Fitting a minibinder to the strand edge of an endonuclease

An exposed beta strand poses a two-part chemical problem. Its backbone offers hydrogen bonds that a partner must meet in register, while the side chains around it form a patchwork of oily and charged surface. The site considered here lies on a DNA/RNA non-specific endonuclease from Pseudomonadota, and the partner is a 65-residue minibinder.

Target sequence: MNDLGKGTATNPSSRLEAQAMANCRKVHAGHFLAKNLGGSGGVGHVFPQTPGINMGRYRAFEMHIAKEIDDHGSGKVDILFNYPNANSKMPNAIFYTYEVGGKRVTQRFENPNPCNKT

Starting binder: QELNPMKPIDVDEILGGKGLRQTIRYRNARGRVVEAHVLISPIPDDPDDDNAPAPIRIFVEFRVL

The predicted pose of the binder on its target:
């Protein structure tokens, strides 16, 4: 079973969960912890993620972190999902820090609800 | 090397102040087993303000076995 013990992809139920959290059918289901870092994508494992190029950079950052950890044998991540008020279930920004081999890098990713009016 | 998946995150419980700590073991893209110590916690900006934003922090320490 080559996939036993790996992280898991999102599924239809977790994608609906993300849409309900955001009250928006346009959001994607984002892993709280990346699949390639061992995270699950099922119900209870996802946040509403805005589509677009910023989230492509998010995926690229996660892939880079996974490679760094594998190359160095260890590492740390510290991911902060900022919720703008007590009633929101969609984070508006993610602050994603990794620390590998003495190097510490933080990136900020904006996560606007695509259904919000500007 | 026992493989075990991540437990679900109850967002409402975390935002309500309840943390979650677990250890997972997964197989990475190169087939290596990785042990990850996962801490999921709220980090209130002001613990005396019930309306303050309450970020969800996920902190993980990884070790390739």
């Amino acid at each position: 079973m080559n996939d036993l013990g790996k992280g898991t992809a999102t599924n239809p139920s977790s994608r609906l969960e993300a849409q309900a959290m955001a009250n928006c059918r346009k959001v994607h289901a984002g892993h709280f912890l990346a699949k390639n870092l061992g995270g699950s994508g099922g119900v209870g494992h996802v946040f509403p993620q805005t589509p677009g190029i910023n989230m492509g950079r998010y995926r690229a950052f996660e892939m880079h972190i996974a490679k760094e950890i594998d190359d160095h044998g260890s590492g740390k991540v510290d991911i902060l999902f900022n919720y703008p008020n007590a009633n929101s279930k969609m984070p508006n920004a993610i602050f994603y820090t990794y620390e590998v081999g003495g190097k510490r890098v933080t990136q900020r990713f904006e996560n606007p609800n695509p259904c919000n009016k500007t | 090397q026992e493989l075990n998946p991540m437990k679900p995150i109850d967002v409402d419980e975390i935002l309500g102040g309840k943390g979650l700590r677990q250890t997972i073991r997964y197989r990475n893209a190169r087939g290596r087993v990785v042990e990850a110590h996962v801490l999921i916690s709220p980090i209130p900006d002001d613990p005396d303000d019930d309306n303050a934003p309450a970020p969800i922090r996920i902190f993980v320490e990884f070790r390739v076995l």

All structures and binding effects here are computed, and none is measured.

At the start, the binder's third strand pairs with the target backbone from G73 to F81. An early loop and the helix of the binder cover target F32, L33 and Y83, while binder R30 and R32 meet the acidic target D70. Each variant is built on the running best and compared with it, and its swaps are kept only if it comes out ahead.

A54V is worth a look, because it leaves predicted binding about where it was. Alanine in the third strand only grazes target Y83. With valine, the backbone hydrogen bonds to Y83 and the side chain rests on target A86, but binder L3 and R32 each lose some packing. These changes may offset one another, and the starting design stays.

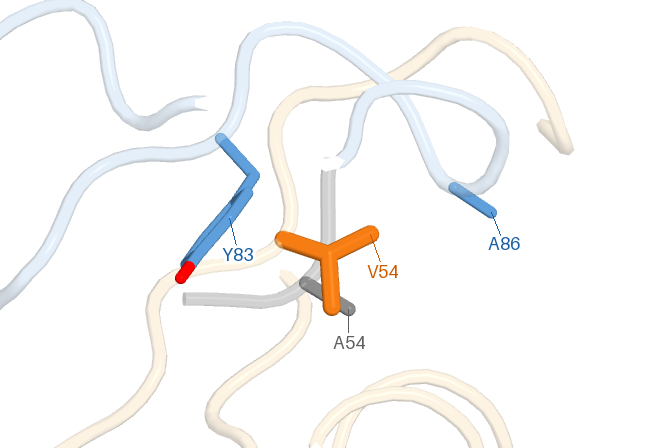
A54V beside target Y83 and A86, with the old side chain gray, the new one orange and target residues blue. Each close-up shows one of several predicted models, with close polar atoms joined by dashes; some don't hold up in repeat predictions, and the text doesn't count them.

S41E is likely an improvement, and it becomes the running best. Neither serine nor glutamate at this second-strand position holds a contact with the target. Elsewhere, binder I43 now meets target L80, and binder D50 gains packing and a backbone hydrogen bond with target A86. The benefit seems indirect, perhaps through a repositioning of the segment leading into the third strand.

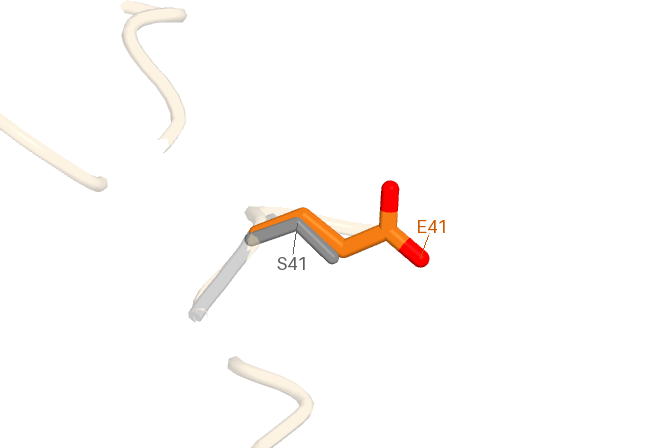
S41E, with no target residue near enough to be drawn.

For the I9Q variant, the predicted strength of binding shrinks. Isoleucine in the early loop lies against target F32 and makes a backbone hydrogen bond to target G44. Glutamine keeps neither contact, and binder M6, P8 and V11 each lose one, although M6 picks up F32. A polar amide is probably a poor partner for that aromatic ring, letting the loop shift.

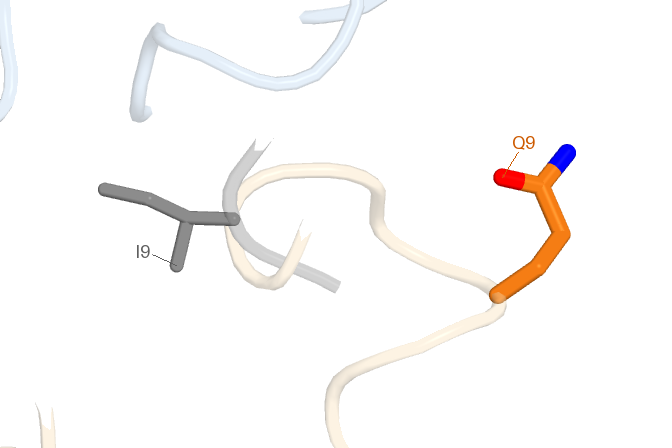
I9Q, with the old binder overlaid on the new pose and no target residue near enough to be drawn.

Once R57H is made, the modelled interaction with the target is undermined. Arginine in the third strand forms a salt bridge with target D78. Histidine hydrogen bonds to D78 and touches target L80, but it is shorter and mostly neutral. Losing the charge pair is a plausible cause, alongside the binder's reduced packing on target A86.

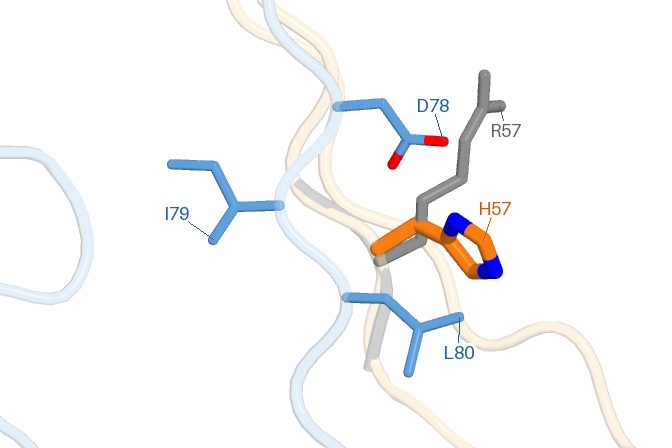
R57H beside target D78, I79 and L80.

The predicted outcome for F59I, against the running best, is a loss. The phenylalanine ring on the third strand spans target K76 and D78, which isoleucine hardly reaches, and binder D50 also lets go of target A86. Isoleucine suits strands well, so the shortfall probably lies in the missing breadth of the ring.

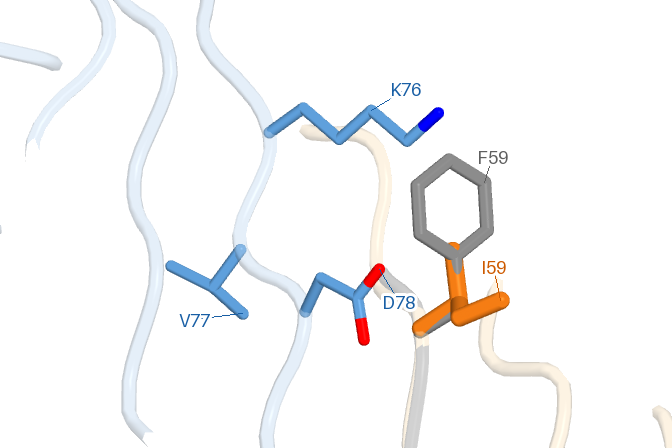
F59I beside target K76, V77 and D78.

R57K+E61R on the target: probable impairment. In the third strand, lysine 57 gives up the salt bridge to target D78 and leans on target L80. Arginine 61 takes over that bridge, but puts a positive charge beside target K76, where glutamate had rested. Binder R30 and R32 also lose their salt bridges to target D70. Repulsion and lost charge pairs may both contribute, and neither swap can be blamed alone.

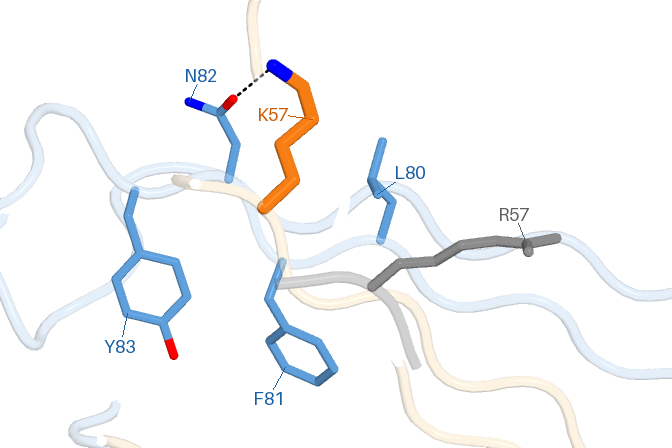
R57K near target L80, F81, N82 and Y83, with the old binder overlaid on the new pose.

R30K+E61S deserves a look, because it scarcely moves computed binding. Lysine in the loop drops arginine's salt bridges to target D70 and D71, and serine in the third strand only brushes target K76, against which glutamate had packed. Exposed charged contacts often earn little because water competes for them, which may explain the tolerance. Neither swap is kept.

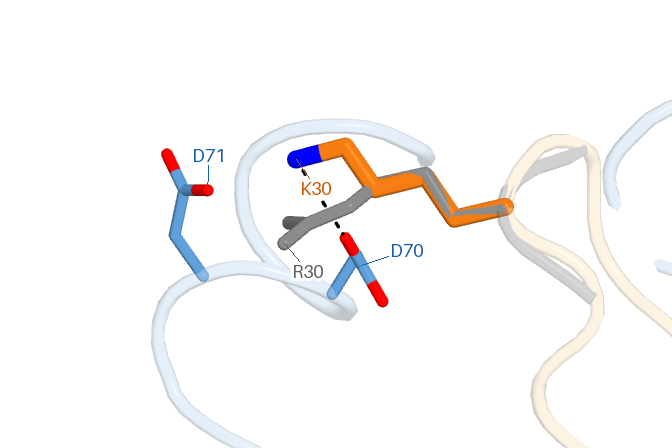
R30K beside target D70 and D71.

G19V+A54V is likely an improvement, and both swaps join S41E in the running best. Loop position 19 has no lasting target contact before or after. On this background alanine 54 already bonds to the backbone of target Y83 and touches target A86, and valine does the same. Packing shifts elsewhere: binder P8, V11 and R57 gain it on target G44, Y83 and D78 respectively, while some is lost on target G5 and L80. Valine might stiffen the loop or steady the strand. A54V alone was neutral on the starting design and G19V has no separate test, so the credit stays with the pair.

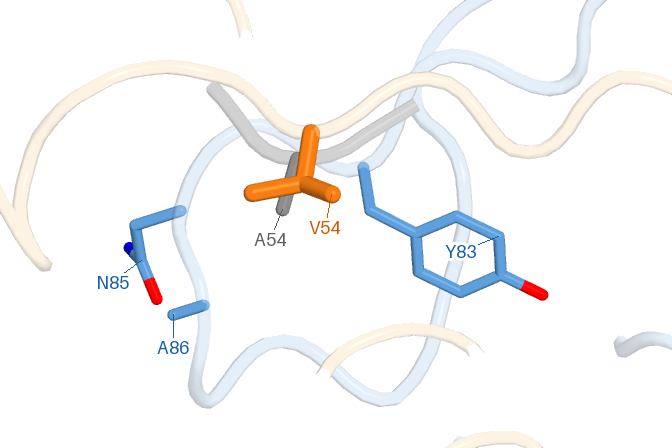
A54V beside target Y83, N85 and A86.

For the L15Y variant, the expected strength of binding falls. Leucine in the helix sits against target Y83. Tyrosine keeps that contact, reaches target A86 and S88, and hydrogen bonds to the S88 backbone, while binder D50 loses its packing on A86. The contacts do not readily explain the loss, though the larger ring may crowd this corner.

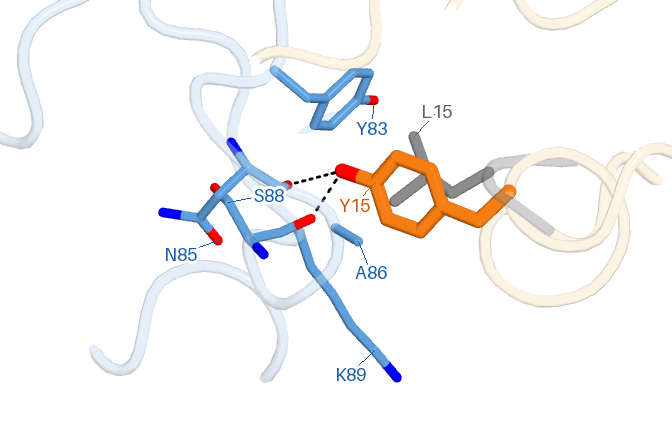
L15Y beside target Y83, N85, A86, S88 and K89.

Once I58L is made, the predicted interaction is preserved as in the running best. Both isomers at this third-strand position touch target F32 and F81 and keep the backbone bond to target I79. Leucine adds packing on target L33 and I79 with no clear benefit, suggesting that this hydrophobic patch accepts either shape. Isoleucine stays.

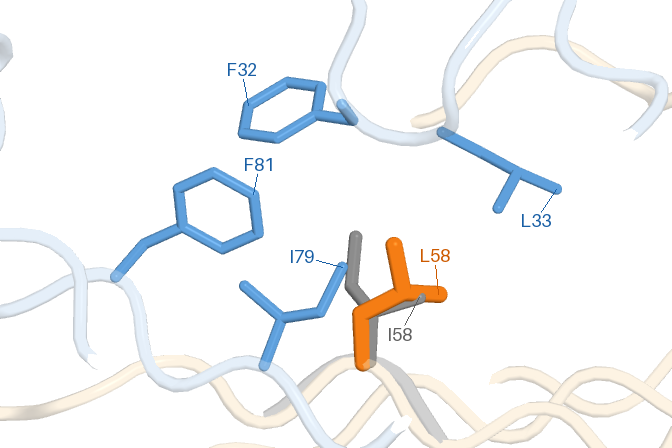
I58L among target F32, L33, I79 and F81.

The computed outcome for I24T, compared with the running best, is a wash. Isoleucine in the first strand touches target G38, and the smaller, more polar threonine does not. That contact may be minor, or its loss may be offset as binder L3 meets target G5 and binder R30 pairs with target D71.

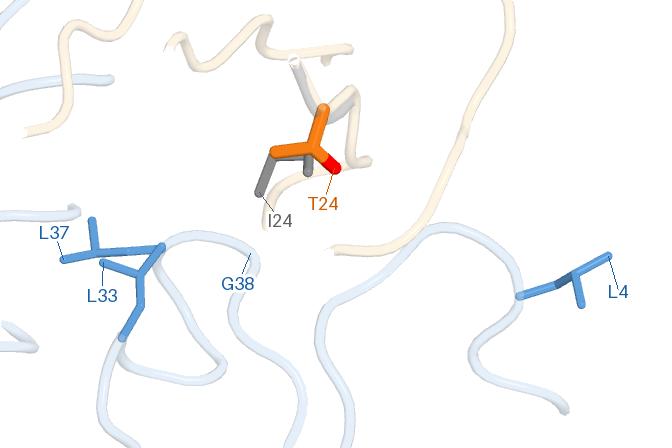
I24T near target L4, L33, L37 and G38.

V33L+F62P on the target: probable wash. Binder position 33, in the second strand, makes no stable target contact with either side chain. Proline 62, in the third strand, retains target I69 and G75 but loses the ring's reach to target L37 and V77. The backbone bond to G75 survives, presumably through the carbonyl, since proline has no amide hydrogen. Salt bridges to target D70 give way to other contacts there. Why so drastic a change costs so little is unclear from the contacts.

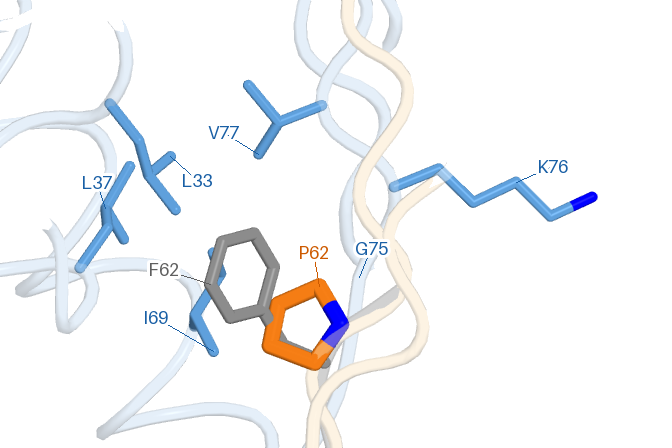
F62P near target L33, L37, I69, G75, K76 and V77.

M6F merits a look, because a bulkier side chain leaves predicted binding much the same. Like methionine, phenylalanine in the early loop lies on target L33 and H45, and it adds a contact with target G39 and a backbone hydrogen bond to H45. Binder I24 and V60 lose their contacts with target G38 and L33, so the ring may simply redistribute the packing.

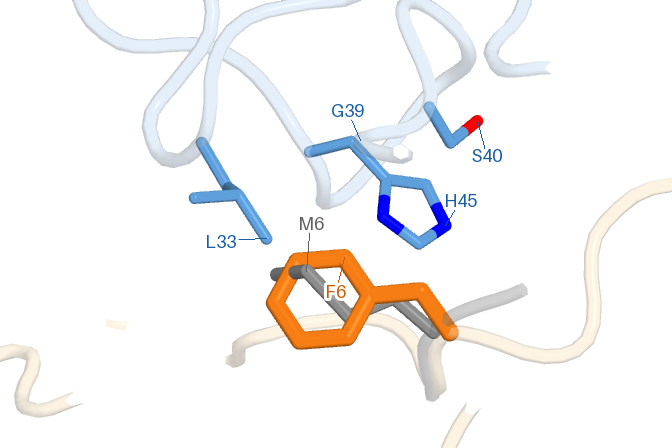
M6F beside target L33, G39, S40 and H45.

D12A+D50V is likely a wash. Alanine in the helix removes the salt bridge to target K89. Valine at loop position 50 loses packing on target A86 but keeps the backbone hydrogen bond to it. Neither acidic side chain appears essential, at least when both are replaced together.

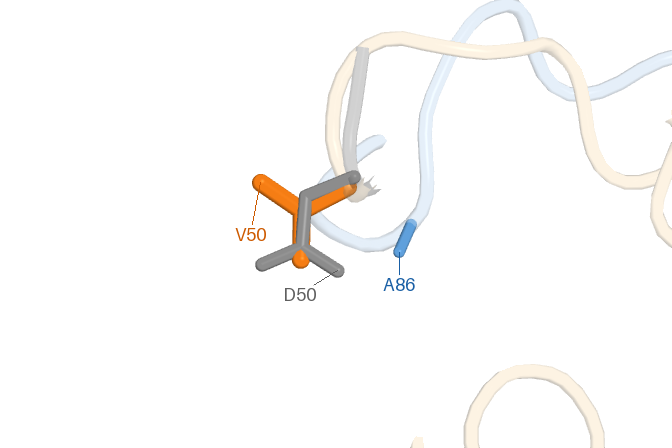
D50V beside target A86.

For the F62M variant, the modelled strength of binding persists. Methionine still reaches target L37 and I69 and keeps the backbone bond to target G75, though it lacks the ring's packing on G75 and V77. As with proline, the retained I69 contact and backbone pairing may be enough.

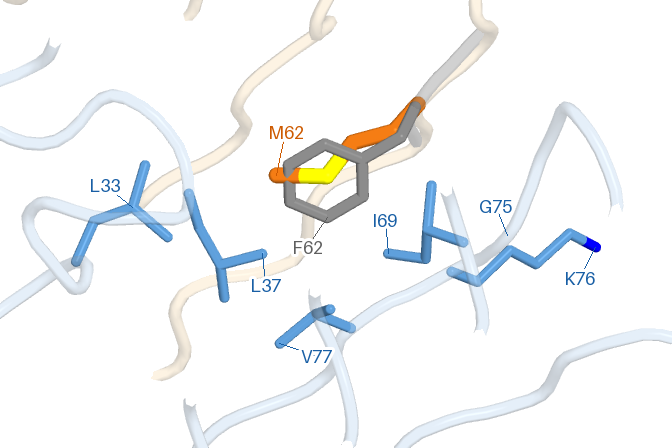
F62M near target L33, L37, I69, G75, K76 and V77.

With P55S made, the interaction is predicted to hold steady. Proline early in the third strand only skims the target from L80 to Y83. Serine touches L80 and hydrogen bonds to target N82, while binder D50 and R57 lose some packing. A surface hydrogen bond largely replaces one to water, which could be why no gain follows.

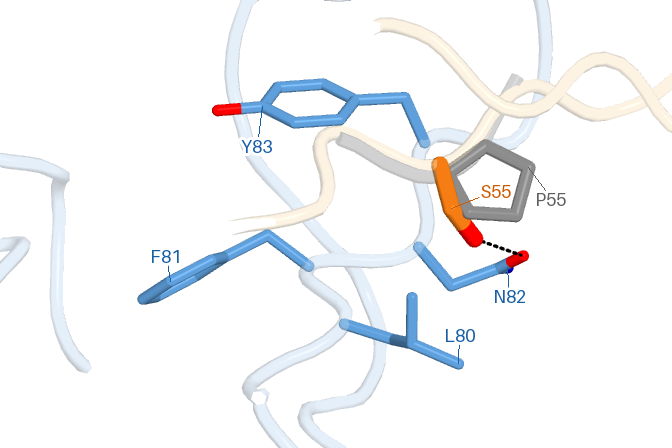
P55S beside target L80, F81, N82 and Y83.

The expected outcome for F62Y, set against the running best, is a draw. Tyrosine preserves all of phenylalanine's contacts and adds a hydrogen bond to the backbone of target L37. The cost of stripping water from the hydroxyl may cancel that bond, and the result fits the tolerance already seen at this position.

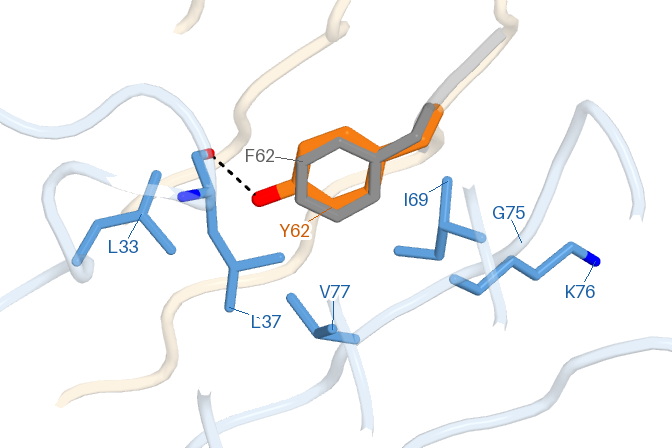
F62Y near target L33, L37, I69, G75, K76 and V77.

R32H on the target: probably little change. Arginine in the second strand holds target D70 through packing, a salt bridge and a hydrogen bond to its backbone, and histidine loses all of these. Binder N28 and R30 appear to compensate: N28 packs against D70, while R30 bonds to its backbone and moves its salt bridge to target D71. The running best stands.

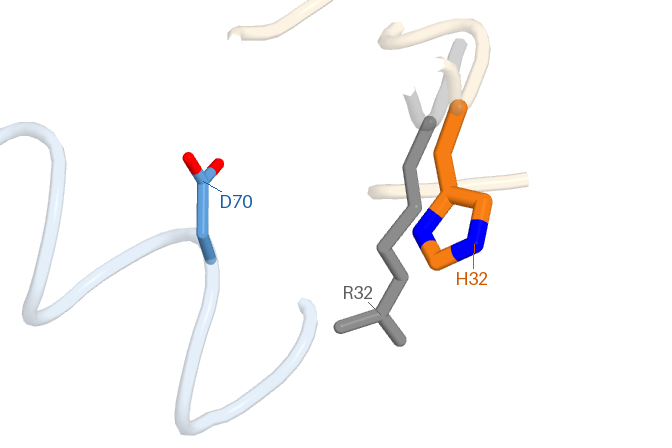
R32H near target D70.

The best design overall carries G19V+S41E+A54V. It is predicted to bind far better than the start, and its interface is modelled with confidence.

Final binder: QELNPMKPIDVDEILGGKVLRQTIRYRNARGRVVEAHVLIEPIPDDPDDDNAPVPIRIFVEFRVL

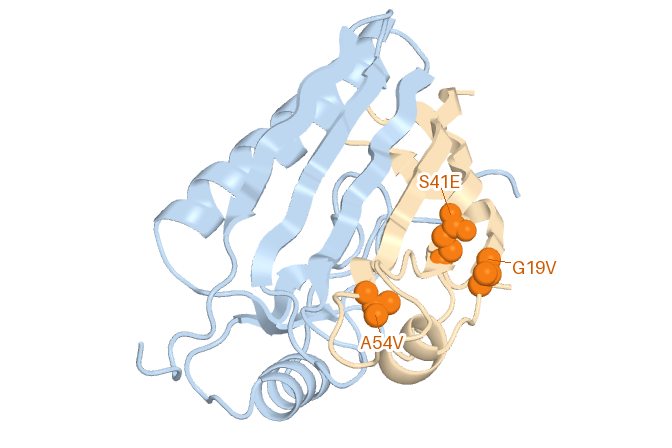
The final complex, with the target pale blue, the binder pale orange and the side chains that differ from the start as orange spheres.

The predictions favor a binder whose third strand pairs with the target backbone from G73 to Y83, through binder positions 54, 56, 58, 60, 62 and 64. Along that strand they prefer arginine at 57 for target D78, a broad ring at 59 across target K76 and D78, and either isoleucine or leucine at 58 against target F32 and F81. They also favor a hydrophobic side chain at binder position 9 on target F32. Glutamate at 41 and the paired valines at 19 and 54 help, apparently indirectly. Binder position 62 is permissive, as are the individual arginines near target D70.

The changes to avoid, by these predictions, are a polar side chain at binder position 9, histidine at 57, a smaller branched residue at 59, tyrosine at 15, and lysine at 57 combined with a positive charge at 61 beside target K76.